The nanobody covers a surface of an SH3 domain-containing protein from Chloroflexota where tryptophans on the β-strands are bordered by loops carrying charged and polar side chains. All structures here are computed, and whether an edit raises or lowers binding is likewise a prediction, untested by experiment.

The target sequence is: MHYRVVADHVRSHDNTICFERGESIRVEQPDARYPGWWWCTDRRGRSGRVHESYFEEEDYRFVAREDYDARELTVCAGEVVEALDVRGDWALCRNSARETGWVPLAKLAPVASC

The starting nanobody is: QVQLQESGGGLVQPGGSLRLSCTASESSSNLSAMGWYRQISGKERELVARIFTGDGGTDYSDSVKGRFTITRDNTKNTVYLQMNSLKRGDTAVYYCNAELWTLAGNTDIWGQGTQVTVSS

Predicted starting complex, target first:
Amino acid sequence: MHYRVVADHVRSHDNTICFERGESIRVEQPDARYPGWWWCTDRRGRSGRVHESYFEEEDYRFVAREDYDARELTVCAGEVVEALDVRGDWALCRNSARETGWVPLAKLAPVASC
Amino acid sequence: QVQLQESGGGLVQPGGSLRLSCTASESSSNLSAMGWYRQISGKERELVARIFTGDGGTDYSDSVKGRFTITRDNTKNTVYLQMNSLKRGDTAVYYCNAELWTLAGNTDIWGQGTQVTVSS
């Protein structure tokens, strides 16, 4: 699915939570304002927000269902990006330079396909 | 990128009123709050008032409760701080703040600051 960026987004942080499928993660608290998002910490001590669809409870611990990287993508209004996935009002996007990262879905508009 | 445009401020007598305004360049799902912090000379920046864009909830420091009111005009992405019954202790640089909700945690965007001076 392709989207046009309708408002700039700037990656806010580097060094954010990142894990691979099967890794244990520490799931701390749910976000007070954005349902489905949890504050989590990976095995290297990096923290960030993870959508609950990325993990499951198994044997009294939380385990990653999928690879995840909380890295955001810096994009400018007018750019066209490819959405690879959508979770909790964020889209995992790829730009024309094949860089990937998350962009708020509210900053994207669908581009009609021919 | 959210950018903030501030206006208002100035010199006023004790007991007077001022209104500050701050406009965000965009309103989006990740703009979670807007408000003001102030820096009194020789002190650290402190919260004055904050309004949440989702539910419209507000948060005030104890020193301004009952005197200051924050409101938001959603149609203009603008927040207003009505400052009544101003005291000499309210003299400070007032900074507009926008809080962005991000996957890495919240990020603050700051305005350039507006001087408010309460003096006779």

Each chain is numbered sequentially, without an antibody scheme, and residues belong to the binder unless marked as the target's. In the starting model, CDR3 lays W101 against target D31, Y34, W37, R49 and W90, and L103 against target W37, W90 and W102. CDR1 reaches target Y34, P104 and K107, while CDR2 meets target R33. Each design is made from the incumbent, the best so far, and compared with it.

Design 1 combines E26K, T102R and L103Q and is strongly disfavored by the calculation. In the incumbent, E26 forms a salt bridge with target K107, T102 hydrogen-bonds to target S12, and L103 sits among tryptophans. The edits reverse a charge, add a bulky cation and put an amide against aromatic rings. Any could be responsible, and the variant cannot be placed reliably.

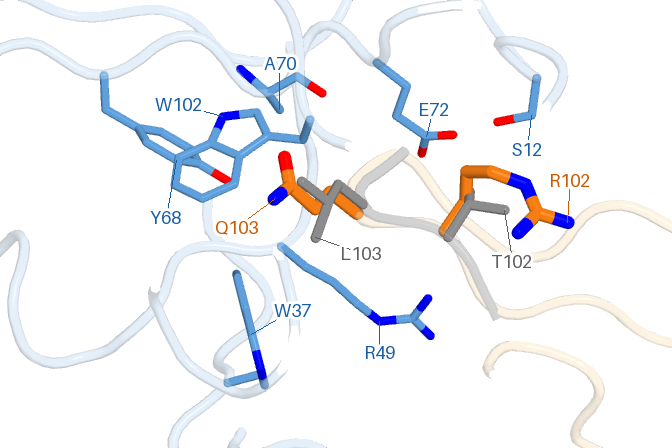
L103Q and T102R are overlaid on the incumbent's pose near target S12, W37, E72 and W102, with old side chains gray, new ones orange and target residues blue. Here and below, any dashes link polar atoms that lie close in one sampled model; the description keeps to bonds found in a majority of the models.

Design 2, with G54N and L103Y, is predicted to bind far more weakly. G54 in CDR2 has no stable contact to lose, whereas L103 also makes backbone hydrogen bonds to target R49 and E72. Tyrosine may be too large to preserve that arrangement, but the binding mode is uncertain and G54N may contribute.

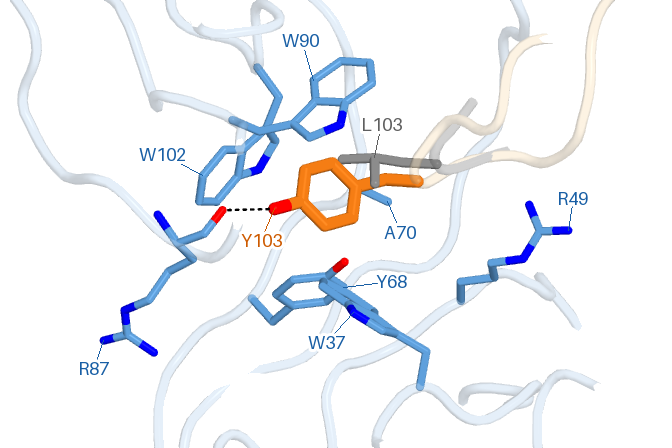
L103Y is shown with target W37, R49, W90 and W102.

For design 3, L103V with N106V, the predicted effect is negative. Valine keeps position 103 nonpolar but may be too short for the tryptophans, and at 106 it cannot reproduce asparagine's hydrogen bond to target R49. No dependable model of the complex is available to separate these explanations.

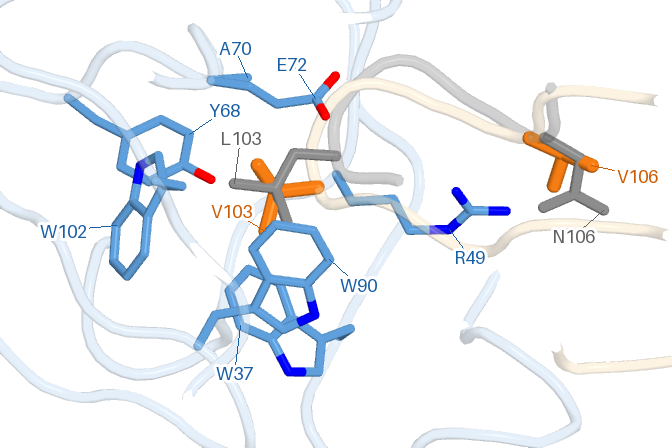
L103V and N106V appear with target W37, R49, W90 and W102.

Design 4 introduces S28T and S29T in CDR1, and predicted binding is essentially unchanged. T28 rests on target K107, which serine only grazes. T29 retains the backbone hydrogen bond to target Y34 and adds contact with target A106. The extra packing brings no evident benefit, and the starting nanobody remains the incumbent.

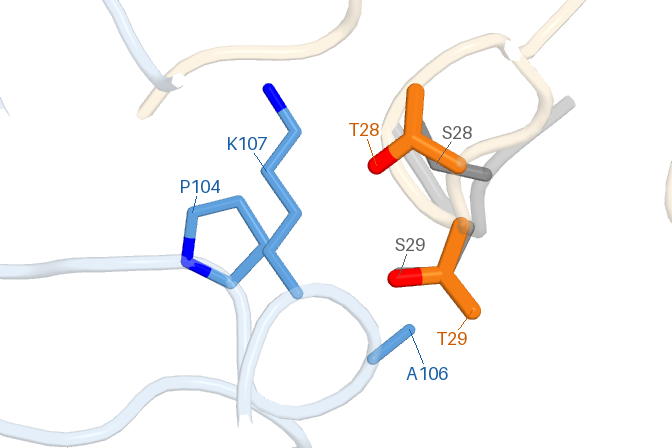
S28T and S29T are drawn beside target P104, A106 and K107.

In design 5, F52G and A104Y are predicted to diminish binding greatly. Glycine removes the ring that lies against target R33, while tyrosine replaces a methyl group that fits against target H13 and T16. Lost packing and crowding are both plausible, although the variant has no well-defined position on the target.

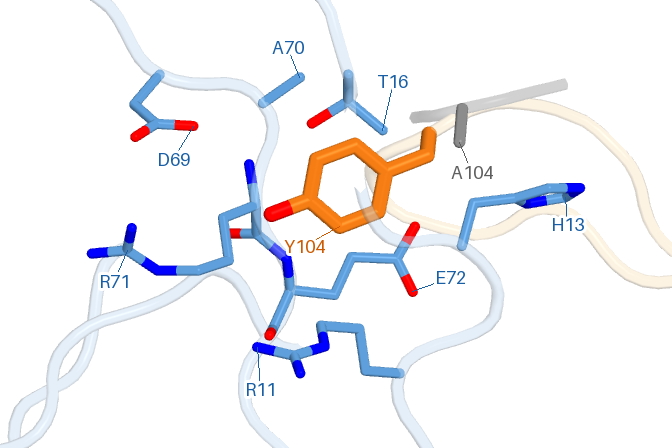
A104Y is overlaid on the incumbent's pose near target H13, T16 and E72.

Design 6 pairs G54T with D55N and is neither favored nor disfavored by the calculation. T54 gains packing against target R33 and Y34, and the S32 backbone gains a hydrogen bond to that arginine. Neutral N55, however, gives up the salt bridge to it. The gains and the loss may cancel, and neither edit is kept.

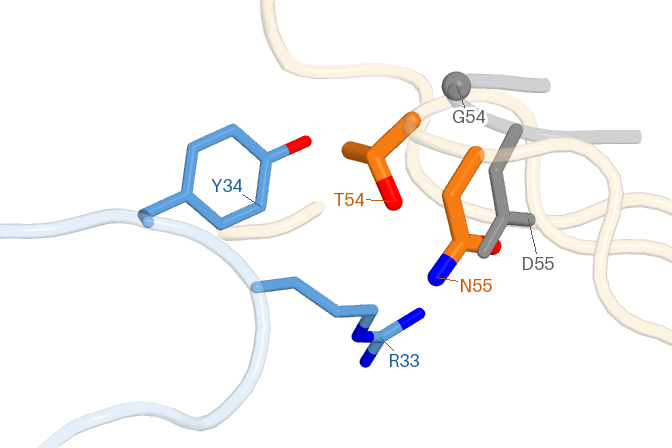
G54T and D55N are shown with target R33 and Y34.

Design 7 carries G54I alone and is predicted to bind more tightly. Where glycine makes no lasting contact, isoleucine lies against target R33 and Y34, and D55 now packs against the arginine while keeping its salt bridge. A branched nonpolar side chain probably suits the tyrosine ring and the aliphatic stem of the arginine. This design becomes the incumbent.

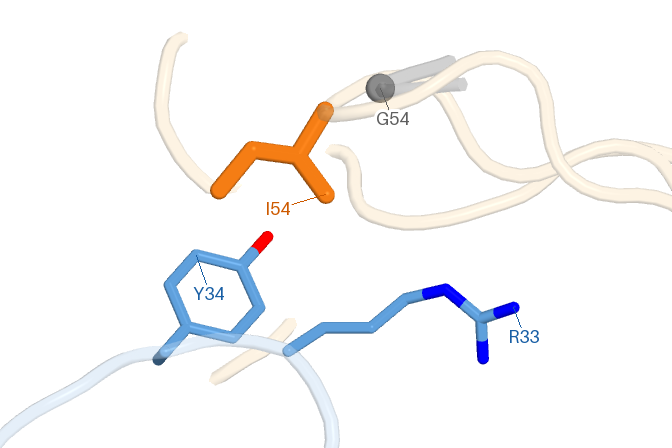
G54I is shown with target R33 and Y34.

The calculation disfavors design 8, which adds F52Y, G105I and N106H. I105 reaches target H13 and makes a backbone hydrogen bond to target R49, while H106 trades asparagine's bond to that arginine for contact with target W39. The nanobody shifts, so that positions 52, 54 and 55 no longer pack against target R33 and W101 loses its hydrogen bond to target D31. Added bulk in CDR3 may be displacing the rest of the interface.

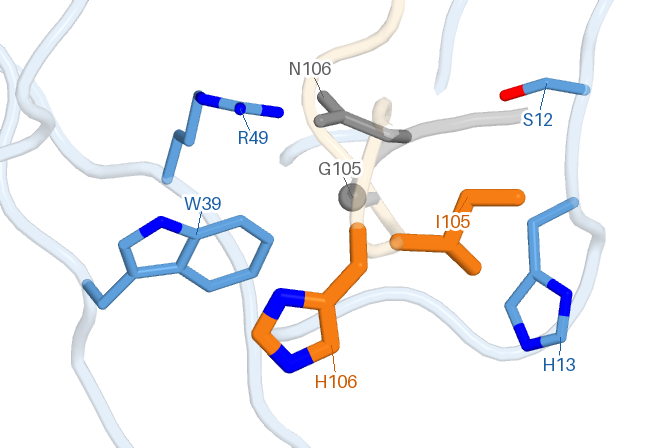
G105I and N106H appear with target S12, H13, W39 and R49.

Design 9, with F52L and G57M, is predicted to bind more weakly. Leucine only brushes target R33, and methionine finds no consistent partner. D55 loses its packing and salt bridge with that arginine, which instead engages S32 and E99. The aromatic ring at 52 may help position the arginine, though its role is not isolated here.

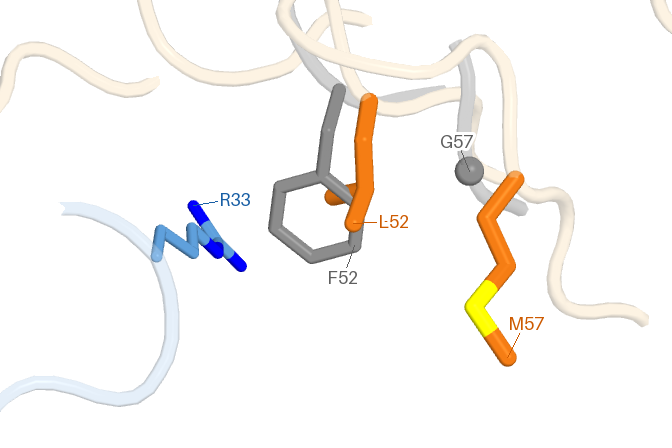
F52L and G57M are drawn with target R33.

In design 10, S28N and T102G are predicted to boost binding. N28, like the serine, only skims target K107. G102 gives up threonine's hydrogen bond to target S12 but keeps the backbone bond to target R49, and T107 now hydrogen-bonds to target S12 instead. Glycine may let CDR3 settle more comfortably, but the credit belongs to the pair, and both edits are carried forward.

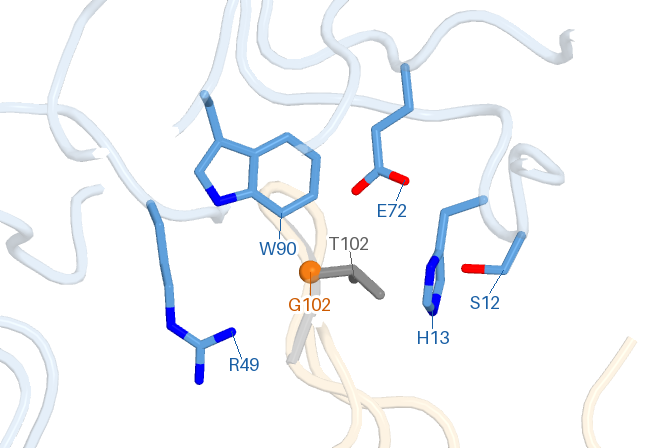
T102G is shown with target S12, H13, R49 and E72.

Design 11 makes the single edit F52Y, with a neutral predicted effect. Tyrosine lies against target R33 as phenylalanine does, while elsewhere S29 loses contact with target A106. Either ring appears acceptable, which points toward the CDR3 edits as the difficulty in design 8. The incumbent keeps F52.

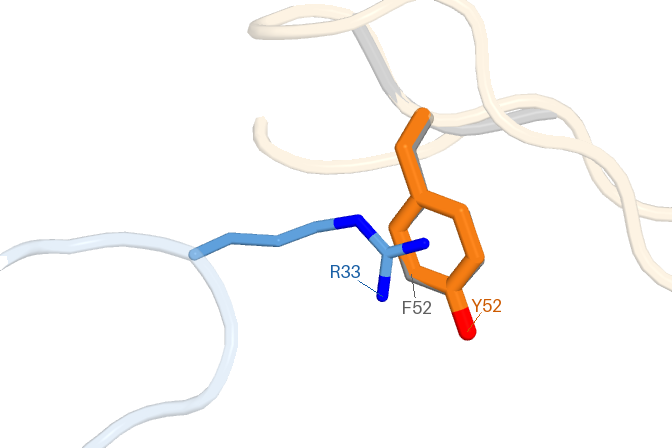
F52Y appears beside target R33.

Design 12 combines L31I, S32D and A104G and is favored by the calculation. D32 replaces serine's contact with target Y34 by a salt bridge to target R33, as D55 loses its own. I31 lightly touches target Y34, and G104 retains only faint contact with target H13 and T16. The relocated charge pair or a more flexible CDR3 could account for the gain, but the contacts do not settle it. All three edits pass into the new incumbent.

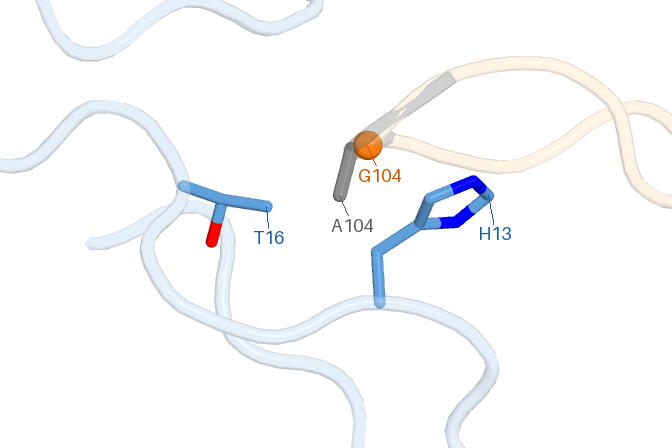
A104G is drawn with target H13 and T16.

For design 13, with N30R, L103P and T107I, the predicted effect is strongly negative. R30 gains packing and a salt bridge to target E72 but brings its positive charge near target K107. P103 keeps the backbone bond to target R49, yet loses contact with target W37 and the bond to target E72, as expected for a residue lacking an amide hydrogen. I107 loses the hydrogen bond to target S12. These costs apparently outweigh the added contacts.

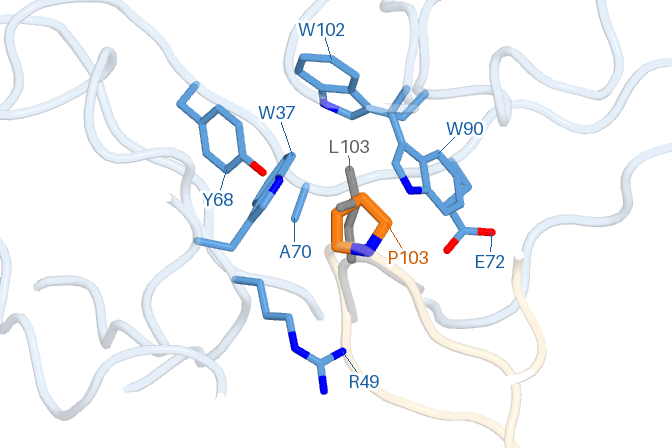
L103P is shown with target W37, R49, E72, W90 and W102.

Design 14, with D32S and G102N, is predicted to bind about as tightly as the incumbent. S32 returns to target Y34, and the salt bridge with target R33 passes back to D55. N102 hydrogen-bonds to target S12 and E72, while T107 loses its hold on that serine. The changes look largely like an exchange of partners, and they are not retained.

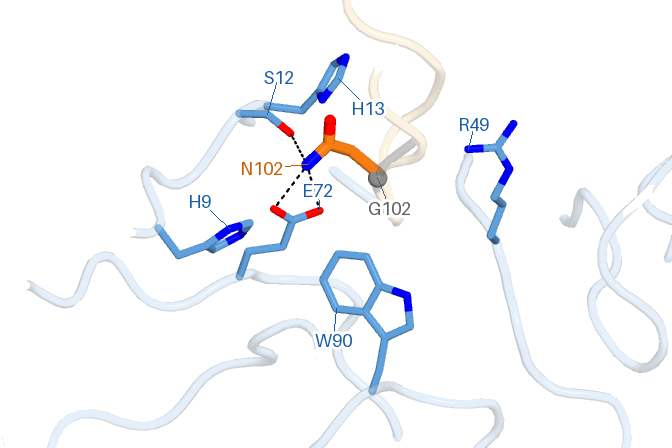
G102N appears with target S12, H13, R49 and E72.

The calculation strongly disfavors design 15, which carries F52L, W101F and G104T. Phenylalanine lacks the indole NH that bonds to target D31, and its smaller ring no longer packs against target D31 or W37. L52 scarcely reaches target R33, and I54 and D55 stop packing there, although D32 gains contacts nearby. T104 rests on target H13. Loss of the tryptophan is a plausible cause, but the other edits may share responsibility.

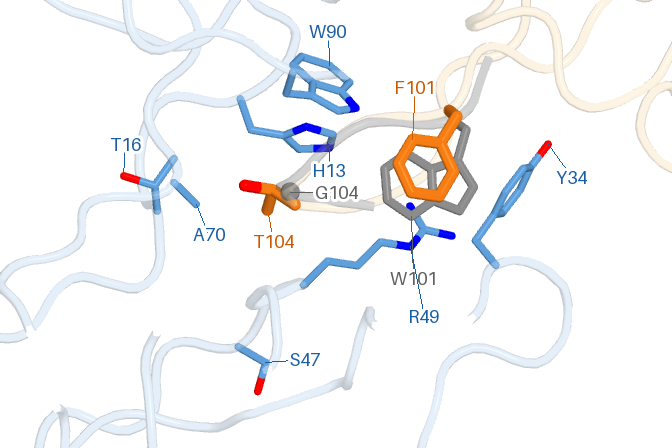
W101F and G104T are drawn with target H13, Y34, R49 and W90.

Design 16 introduces N28D, N30L and D32K and is predicted to bind much more weakly. In the incumbent, N28 and N30 lie against target A106 and P104, respectively, and D32 pairs with target R33. Lysine at 32 could turn that attraction into repulsion. With no trustworthy placement of the variant, this remains an inference.

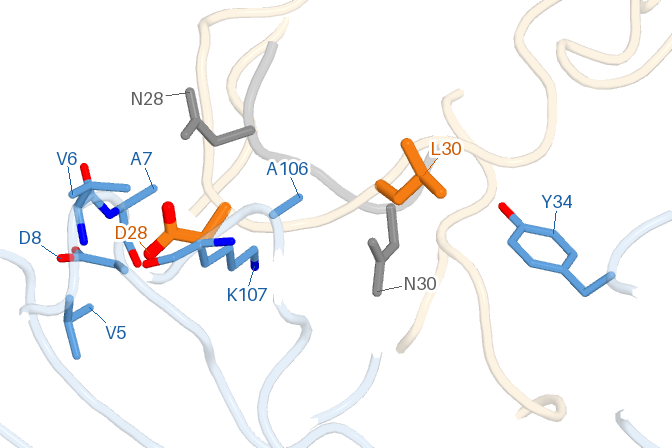
N28D and N30L are overlaid on the incumbent's pose near target D8, Y34, A106 and K107.

In design 17, G102P and T107I are predicted to diminish binding. Proline keeps the backbone bond to target R49 and adds packing against target S12 and H13, while I107 loses the hydrogen bond to that serine and meets the histidine instead. The nanobody repositions, separating N30 from target P104 and breaking the salt bridge between D32 and target R33. A stiffer loop or the missing hydroxyl could drive this movement.

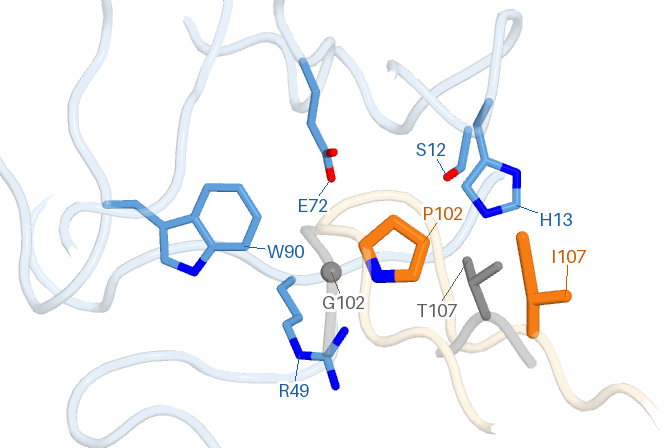
G102P and T107I are shown with target S12, H13, R49 and E72.

The best design overall is design 12, which carries S28N, L31I, S32D, G54I, T102G and A104G. It is predicted to bind far more tightly than the starting nanobody, and its interface is modelled with confidence.

Its sequence is: QVQLQESGGGLVQPGGSLRLSCTASESNSNIDAMGWYRQISGKERELVARIFTIDGGTDYSDSVKGRFTITRDNTKNTVYLQMNSLKRGDTAVYYCNAELWGLGGNTDIWGQGTQVTVSS

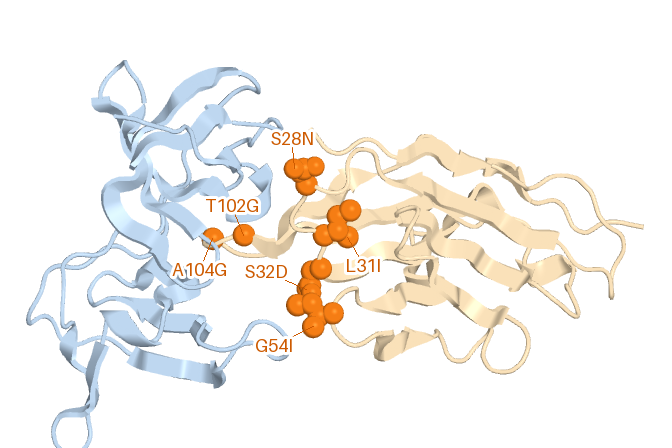
The final complex is shown with the target pale blue, the binder pale orange and side chains that differ from the start as orange spheres.

The predictions favor a binder that anchors CDR3 on the target's aromatic surface. Tryptophan at 101 combines broad packing with a hydrogen bond to target D31. Leucine at 103 fits against target W37, W90 and W102 while its backbone bonds to target R49 and E72. Every design replacing either anchor is disfavored, though always alongside other edits. Around them, the calculation favors small residues at 104 and 105, glycine at 102 (with asparagine apparently tolerated), and polar side chains at 106 and 107 that can bond to target R49 and S12.

At target R33 and Y34, the predictions favor an aromatic ring at 52, an acidic partner at 32 or 55, and isoleucine at 54, the only edit predicted to boost binding on its own. They weigh against bulky or proline substitutions in CDR3 and against positive charges in CDR1 near target R33 or K107, although that evidence comes from combined edits. Additional contacts are not enough to improve predicted binding when they come at the expense of the anchors or of the interactions around target R33.